# Shaping a minibinder against a HIT domain protein

How can a small helical protein cover a surface that is greasy in places, charged in others and built largely from loops? It has to shelter nonpolar side chains from water while supplying partners for the polar groups it buries. That is the problem posed by this site on a HIT domain-containing protein from the Microgenomates group.

All structures and outcomes here are computed predictions, not measurements, and would need experiments to confirm them.

Target sequence: MDNCIFCRIVAGRSPSYKVYEDDNFLGILDIYPRVKGHSLVFPKKHYRWVYDVPNFGKYWEAVLKLTKAMRKAMSPSFVTYVTHGLQVPHAHIHVLPRTEGDTSFVPEAKSFPKEEMTEIAEKIYKEVIA

Starting binder, 92 residues: RSEAELEELFRKFFDKEIKKLEKAVAKGDKIAKRALRLALKNKEKMLKEFAKAAKNPIDAHGGDFSEEEIEDVFVYMFNNELDWLLLEEENQ

Structure prediction before any mutation:
Amino acid sequence: MDNCIFCRIVAGRSPSYKVYEDDNFLGILDIYPRVKGHSLVFPKKHYRWVYDVPNFGKYWEAVLKLTKAMRKAMSPSFVTYVTHGLQVPHAHIHVLPRTEGDTSFVPEAKSFPKEEMTEIAEKIYKEVIA
Amino acid sequence: RSEAELEELFRKFFDKEIKKLEKAVAKGDKIAKRALRLALKNKEKMLKEFAKAAKNPIDAHGGDFSEEEIEDVFVYMFNNELDWLLLEEENQ
């Protein structure tokens, strides 16, 4: 859909830091992340909610593949998932690599330098395709 | 574009999104009412932090984005942050 940012990213019309891709799903870094490495996994086709996505199990398998790549690339203490989207109307799963001592339910967002964002995305993607 | 230039542009986009929320509130949308309040409360923080966050991907793409493409980035960050703020409020 032309007015959906995730659809535009899939079409190559908007910038992104890619961390995962298969035939049906795309994973990117969130540009205003809650934690370093905070990623989004979403279907390439437009669905409103996560549970509207056909092959729901395969969606979570894609999320798991990204999670394993993150664990190798970043060695987080644990990884959490959030599925919300009252205001962003394209199905997406937030993937949040957490550091030790970070027990916040909703971590505070912050920006990271371009070099850190590029490095993290490259490290994660390298582990996905390895 | 500098962060200051992006912040000024984002202020214009913010006002457009506020008008959309106001229309939804007028139609009785209770979630839009909460989102509007949270957006207004966090306006200056959002504008400053969004300009900083958006500069990196715009620069990485060669800086050759139309105002419409820059608006898409803003609209994503605005609505995504509101989703997080709505979730945080429900946990308090």

The binder faces the target mainly with its second and third helices. Each candidate makes a few changes to the current lead, which at first is the starting binder. Changes always refer to the binder, and target residues are identified as such.

## E49Y, N80G and L82Y

What comes of two tyrosines and a glycine? The calculation disfavors this candidate and finds no reliable bound arrangement. In the lead, E49 rests against target Y32, N80 hydrogen-bonds to target D30, and L82 grazes target Q87. Glycine gives up that hydrogen bond and may loosen helix 3, though any of the changes could be responsible.

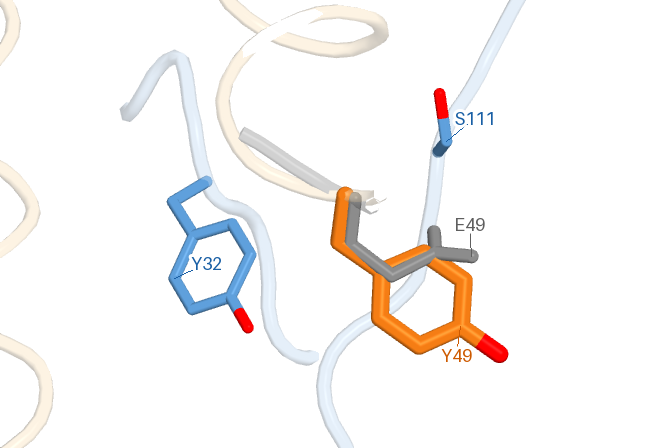
E49Y near target Y32 and S111, with the old side chain gray, the new one orange and target residues blue. The close-ups each come from a single predicted structure, whose polar contacts are dashed; the text follows the consensus of the predictions, so the two can differ.

## K45R, E81Y and W84D

Can charges and rings be redistributed this way? Predicted binding is reduced, and the binder's placement becomes uncertain. K45 and E81 had formed salt bridges with target E108 and R34. W84, on helix 3, had nestled among target R34, H38, V82, H94 and V106. A small, charged aspartate seems a poor fit for that pocket, but it is not tested alone.

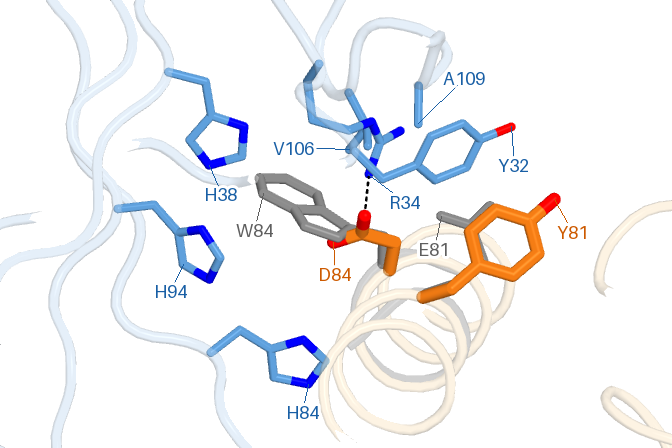
W84D and E81Y, with target residues including Y32, R34, H38 and H94.

## A53D and N56W

How does helix 2 take an acid and a large ring? Predicted binding is essentially unchanged. D53 keeps alanine's contact with target Y32 and hydrogen-bonds to target S111. W56 spreads across target P15, S16, Y17 and K114 but gives up asparagine's bond to the target F112 backbone. The K45 salt bridge also goes, so gains and losses may cancel.

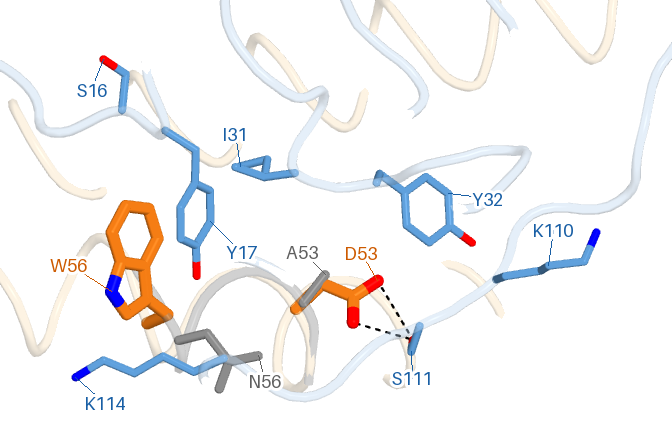
N56W and A53D, with target residues including Y17, Y32, S111 and K114.

## N80D, L87A and E88D

What if helix 3 gets two aspartates and an alanine? The model rates this candidate level with the current lead. D80 puts like charge beside target D30, A87 loses leucine's contacts with target F105 and V106, and D88 still touches target V106. These contacts look poorer and do not explain the tie.

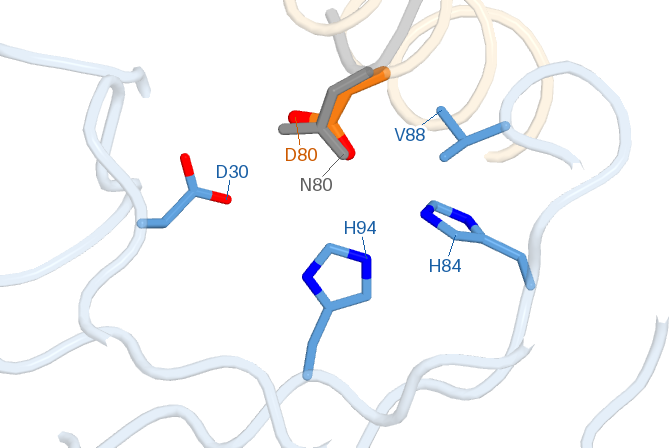
N80D beside target D30, H84, V88 and H94.

## E49P, F50Y and N56P

What do two prolines and a tyrosine do to helix 2? The calculation shows no clear preference. P49 only brushes target Y32, while Y50 leans on it as phenylalanine did. P56 stays against target K114 without the bond to the target F112 backbone. The K45 salt bridge disappears again, suggesting that neither polar link is essential.

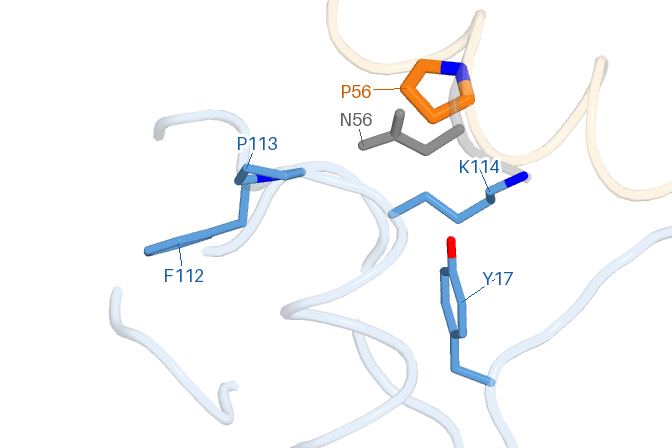
N56P with target Y17, F112, P113 and K114.

## N79K and E81L

Does a more positive helix 3 matter? Predicted binding stays about the same. K79 lies against target Q87, as asparagine did. L81 cannot form a salt bridge with target R34, but binder E88 takes over that pairing, which may cushion the loss.

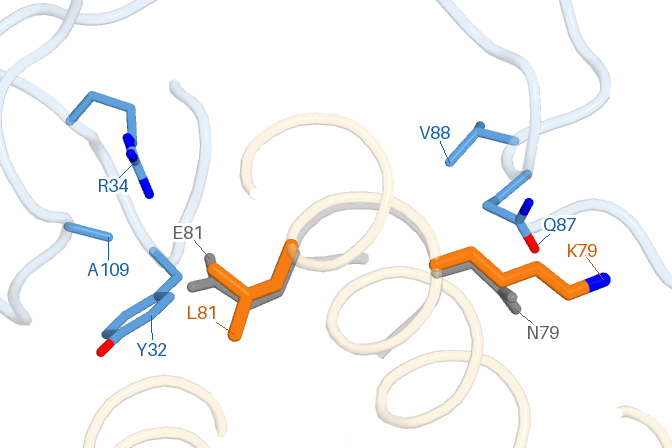
N79K and E81L, with target residues including R34 and Q87.

## F65I, M77V and N80Y

How do two branched side chains and a tyrosine fare? By the model, this candidate is less likely to bind, and it has no dependable docked position. F65, in a loop, had touched target P15, and M77 target I31. Their smaller replacements may leave gaps, while tyrosine may crowd the spot where N80 bonded to target D30.

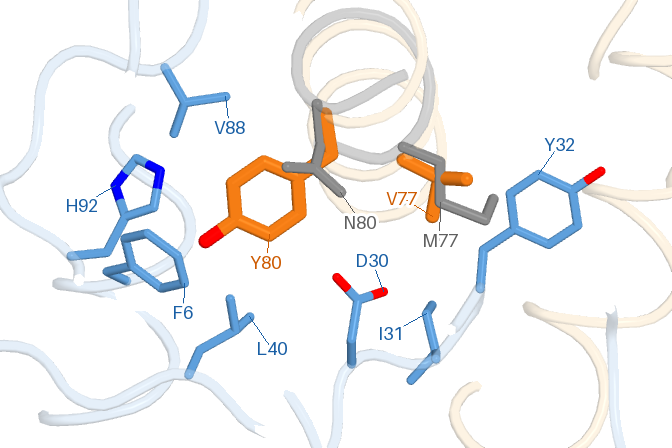
N80Y and M77V, with target residues including D30, I31 and Y32.

## E49D and E81D

What happens when two acids are shortened? Predicted binding hardly moves. D49 stays against target Y32 and adds a hydrogen bond to it. D81 keeps the salt bridge with target R34 and also meets target Y32, while the K45 salt bridge is lost. Both positions apparently accept the shorter reach.

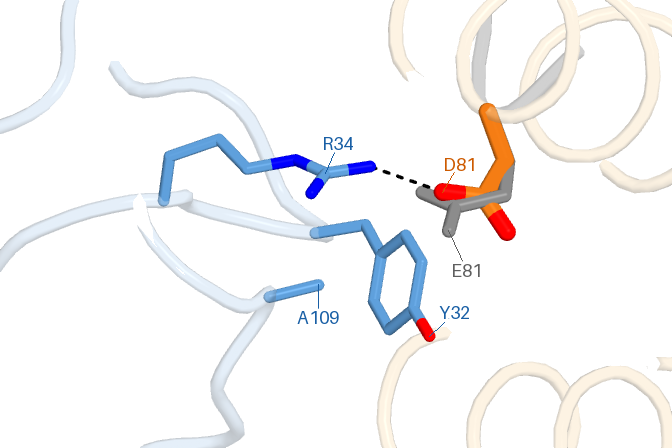
E81D near target Y32, R34 and A109.

## A53N, Y76V and N79P

Where do an amide, a valine and a proline take the design? The combination is computed to be unfavorable, with no trustworthy complex. A53 had touched target Y32, and N79 target Q87. Y76 had covered target I5, F6 and V88 and hydrogen-bonded to target D30. Valine lacks both that reach and the hydroxyl, and proline may distort helix 3, so the cause remains open.

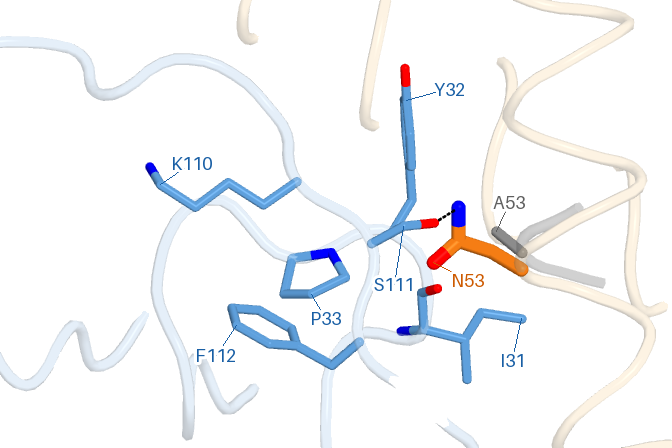
A53N, with target residues including I31, Y32 and S111.

## D72W, D83L and N91Y

What follows when three polar residues become more hydrophobic? Predicted binding is sharply reduced, and the model cannot place the binder with confidence. D72 had paired with target R8, and N91 had touched target F105. D83 had hydrogen-bonded to the backbone of target L86, Q87 and V88. A carboxylate suits a loop's exposed backbone NH groups, which leucine could leave without partners.

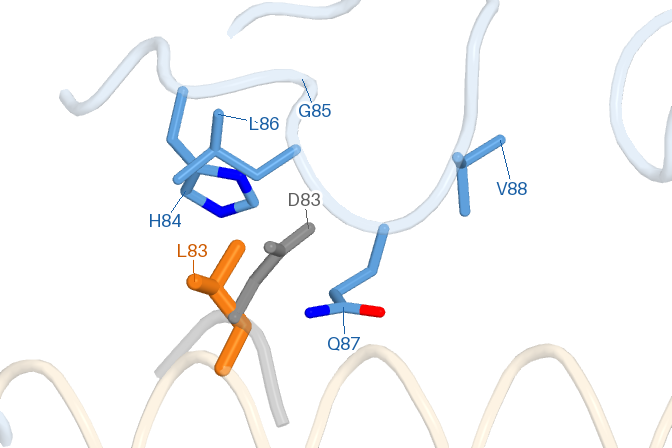
D83L beside the target stretch from H84 to V88.

## P57F and V73I

How does the model judge two larger nonpolar side chains? It strongly favors them, and this candidate becomes the current lead. Proline at 57, on helix 2, had touched target P15 and I31; phenylalanine keeps both and extends to target S16 and Y17. On helix 3, I73 settles against target I31, which valine only skimmed. Binder D59 and A60 also gain contacts, with target K114 and, for A60, target Y17. Fuller coverage of this largely nonpolar patch probably explains the gain, though the two changes share the credit.

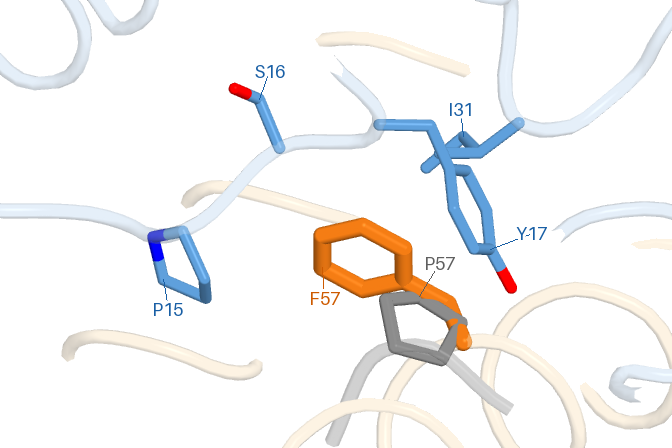
P57F with target P15, S16, Y17 and I31.

## D72W and N79D

With P57F and V73I in place, what do a tryptophan and an aspartate add? Predicted binding is about level. W72 trades the salt bridge with target R8 for contact with target N3, C4, I5 and R8. D79 touches target V88 as well as Q87. Since D72W is tolerated here, the earlier large drop more likely came from D83L or N91Y, although the lead has since changed.

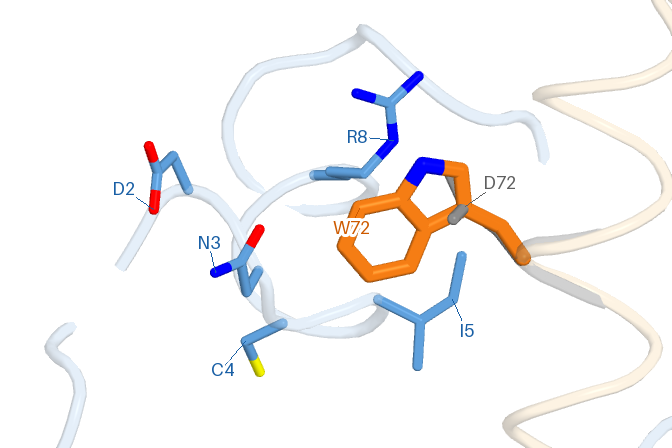
D72W with target D2, N3, C4, I5 and R8.

## M77Y and E88R

What is the effect of a ring and a charge reversal? The calculation disfavors the pair. Y77 touches target I31 and Y32, just as methionine does. E88 had paired with target R34; arginine brings like charge there, although it gains a salt bridge with target E108 and a bond to the target V106 backbone. The N80 bond to target D30 is also lost. Repulsion may contribute, but so may the tyrosine's bulk.

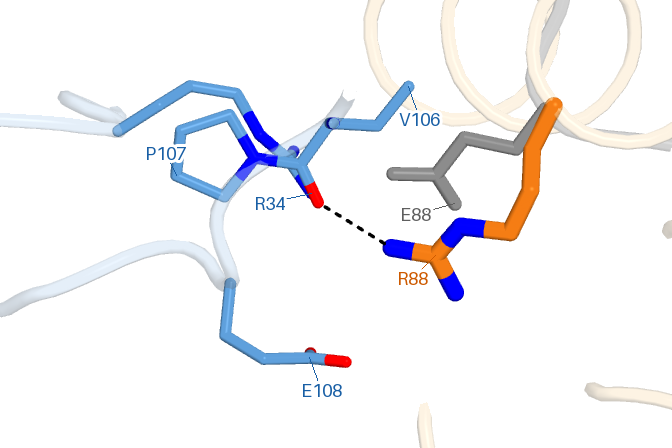
E88R with target R34, V106, P107 and E108.

## F57V, Y76W and L86Q

What if one ring goes, another grows and a leucine turns polar? This candidate is less likely to bind, by the model. V57 loses contact with target S16, and Q86 only grazes target Q87. W76 reaches target I9 and I28 but forfeits tyrosine's hydrogen bond to target D30. The added nonpolar contact seems not to repay the combined losses.

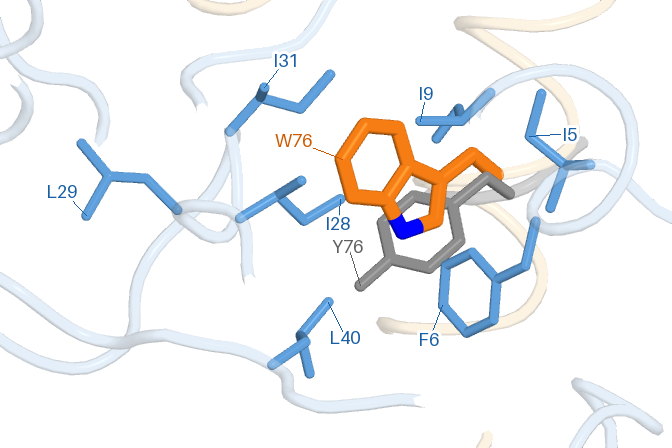
Y76W, with target residues including I5, F6, I9 and I28.

## K45V and N56F

How does helix 2 fare with two more nonpolar residues? Predicted binding is reduced. V45 loses the salt bridge with target E108. F56 lies along target S111, F112 and P113 in place of the bond to the target F112 backbone. Earlier candidates lost both links without penalty, so the contacts do not readily explain this drop.

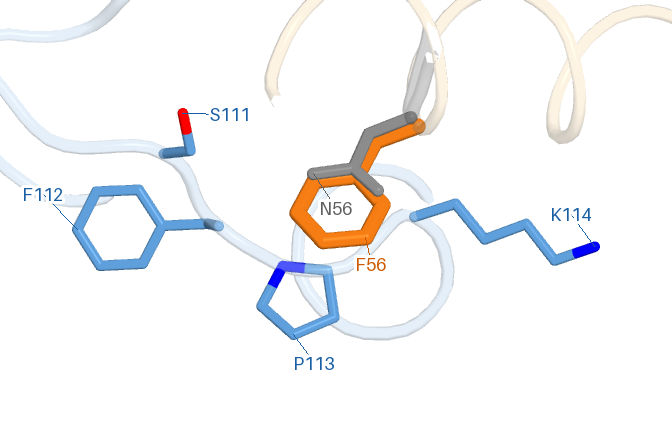
N56F with target S111, F112, P113 and K114.

## K52N and W84Y

What comes of a shorter polar residue and a smaller aromatic one? The result is computed to be very unfavorable. N52 hydrogen-bonds to target S111, which lysine simply touched. Y84 gains a hydrogen bond to target H94 but loses tryptophan's contacts with target V82 and H84. Both candidates that replace W84 fall behind, suggesting that this pocket needs the full indole, though neither isolates the change.

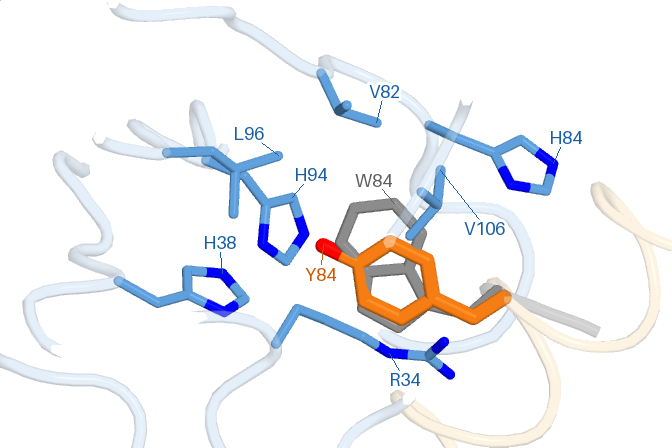
W84Y, with target residues including H38, V82, H84 and H94.

## M46F, H61F and E81Q

What do two phenylalanines and a neutral amide bring? Predicted binding is improved, and this candidate becomes the current lead. F61, on helix 2, lies across target P15, S16 and Y17, giving up histidine's bond to the target S16 backbone. Q81 rests on target Y32 instead of pairing with target R34, which binder E88 still engages. Like methionine, F46 has no lasting target contact. A less polar ring beside the target's proline and tyrosine is a plausible source of the gain, but the three changes cannot be separated.

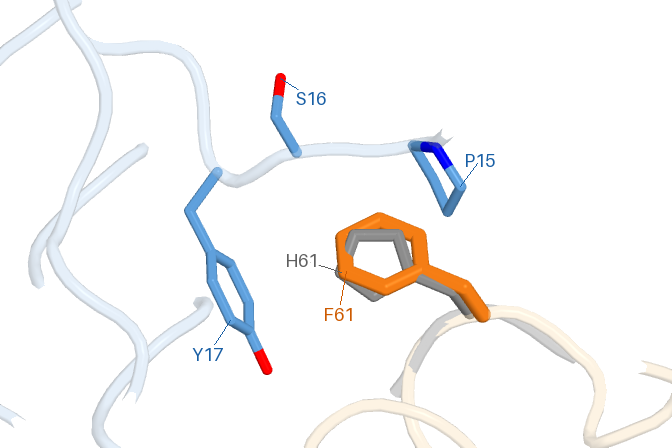
H61F with target P15, S16 and Y17.

## D59E and N79Q

Does lengthening two polar side chains make a difference? Predicted binding is effectively unchanged, so the current lead stands. E59 only grazes target K114, as aspartate did. Q79 keeps the contact with target Q87 and adds target V88, to no evident benefit.

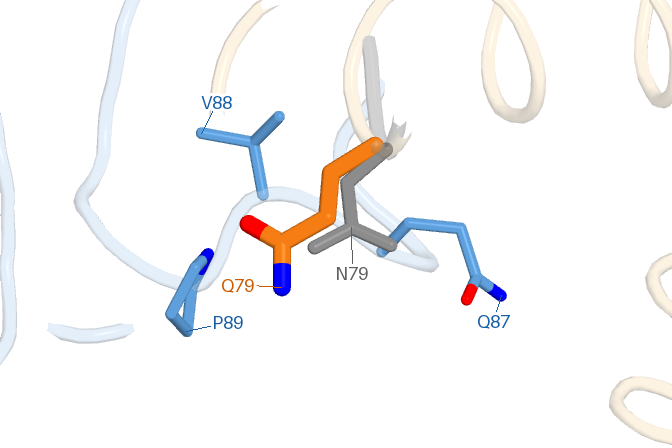
N79Q with target Q87, V88 and P89.

## What this target asks of a binder

The best design carries P57F, V73I, M46F, H61F and E81Q. Its predicted binding is far better than that of the starting binder, and its interface is modelled with confidence.

Final sequence: RSEAELEELFRKFFDKEIKKLEKAVAKGDKIAKRALRLALKNKEKFLKEFAKAAKNFIDAFGGDFSEEEIEDIFVYMFNNQLDWLLLEEENQ

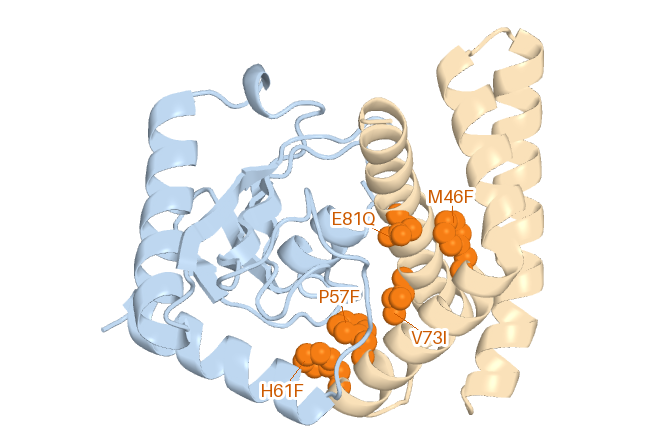
The final complex, with the target pale blue, the binder pale orange and side chains that differ from the start as orange spheres.

The predictions favor broad nonpolar cover over target P15, Y17 and I31, supplied by phenylalanines at binder positions 57 and 61 with isoleucine at 73. On helix 3, they favor keeping W84 in the pocket lined by target H38, V82 and H94, and Y76 over target I5 and F6 with its hydroxyl bonded to target D30. They also favor D83 against the backbone of target L86 to V88, and an acid within reach of target R34. These preferences are inferred from changes made in groups.

Binder positions 72, 79 and 81 accept several kinds of side chain in the model, and extra contacts or hydrogen bonds do not reliably improve predicted binding. The calculations argue against shrinking the rings at 57, 76 or 84, removing the carboxylate at 83, or placing a positive charge at 88 beside target R34.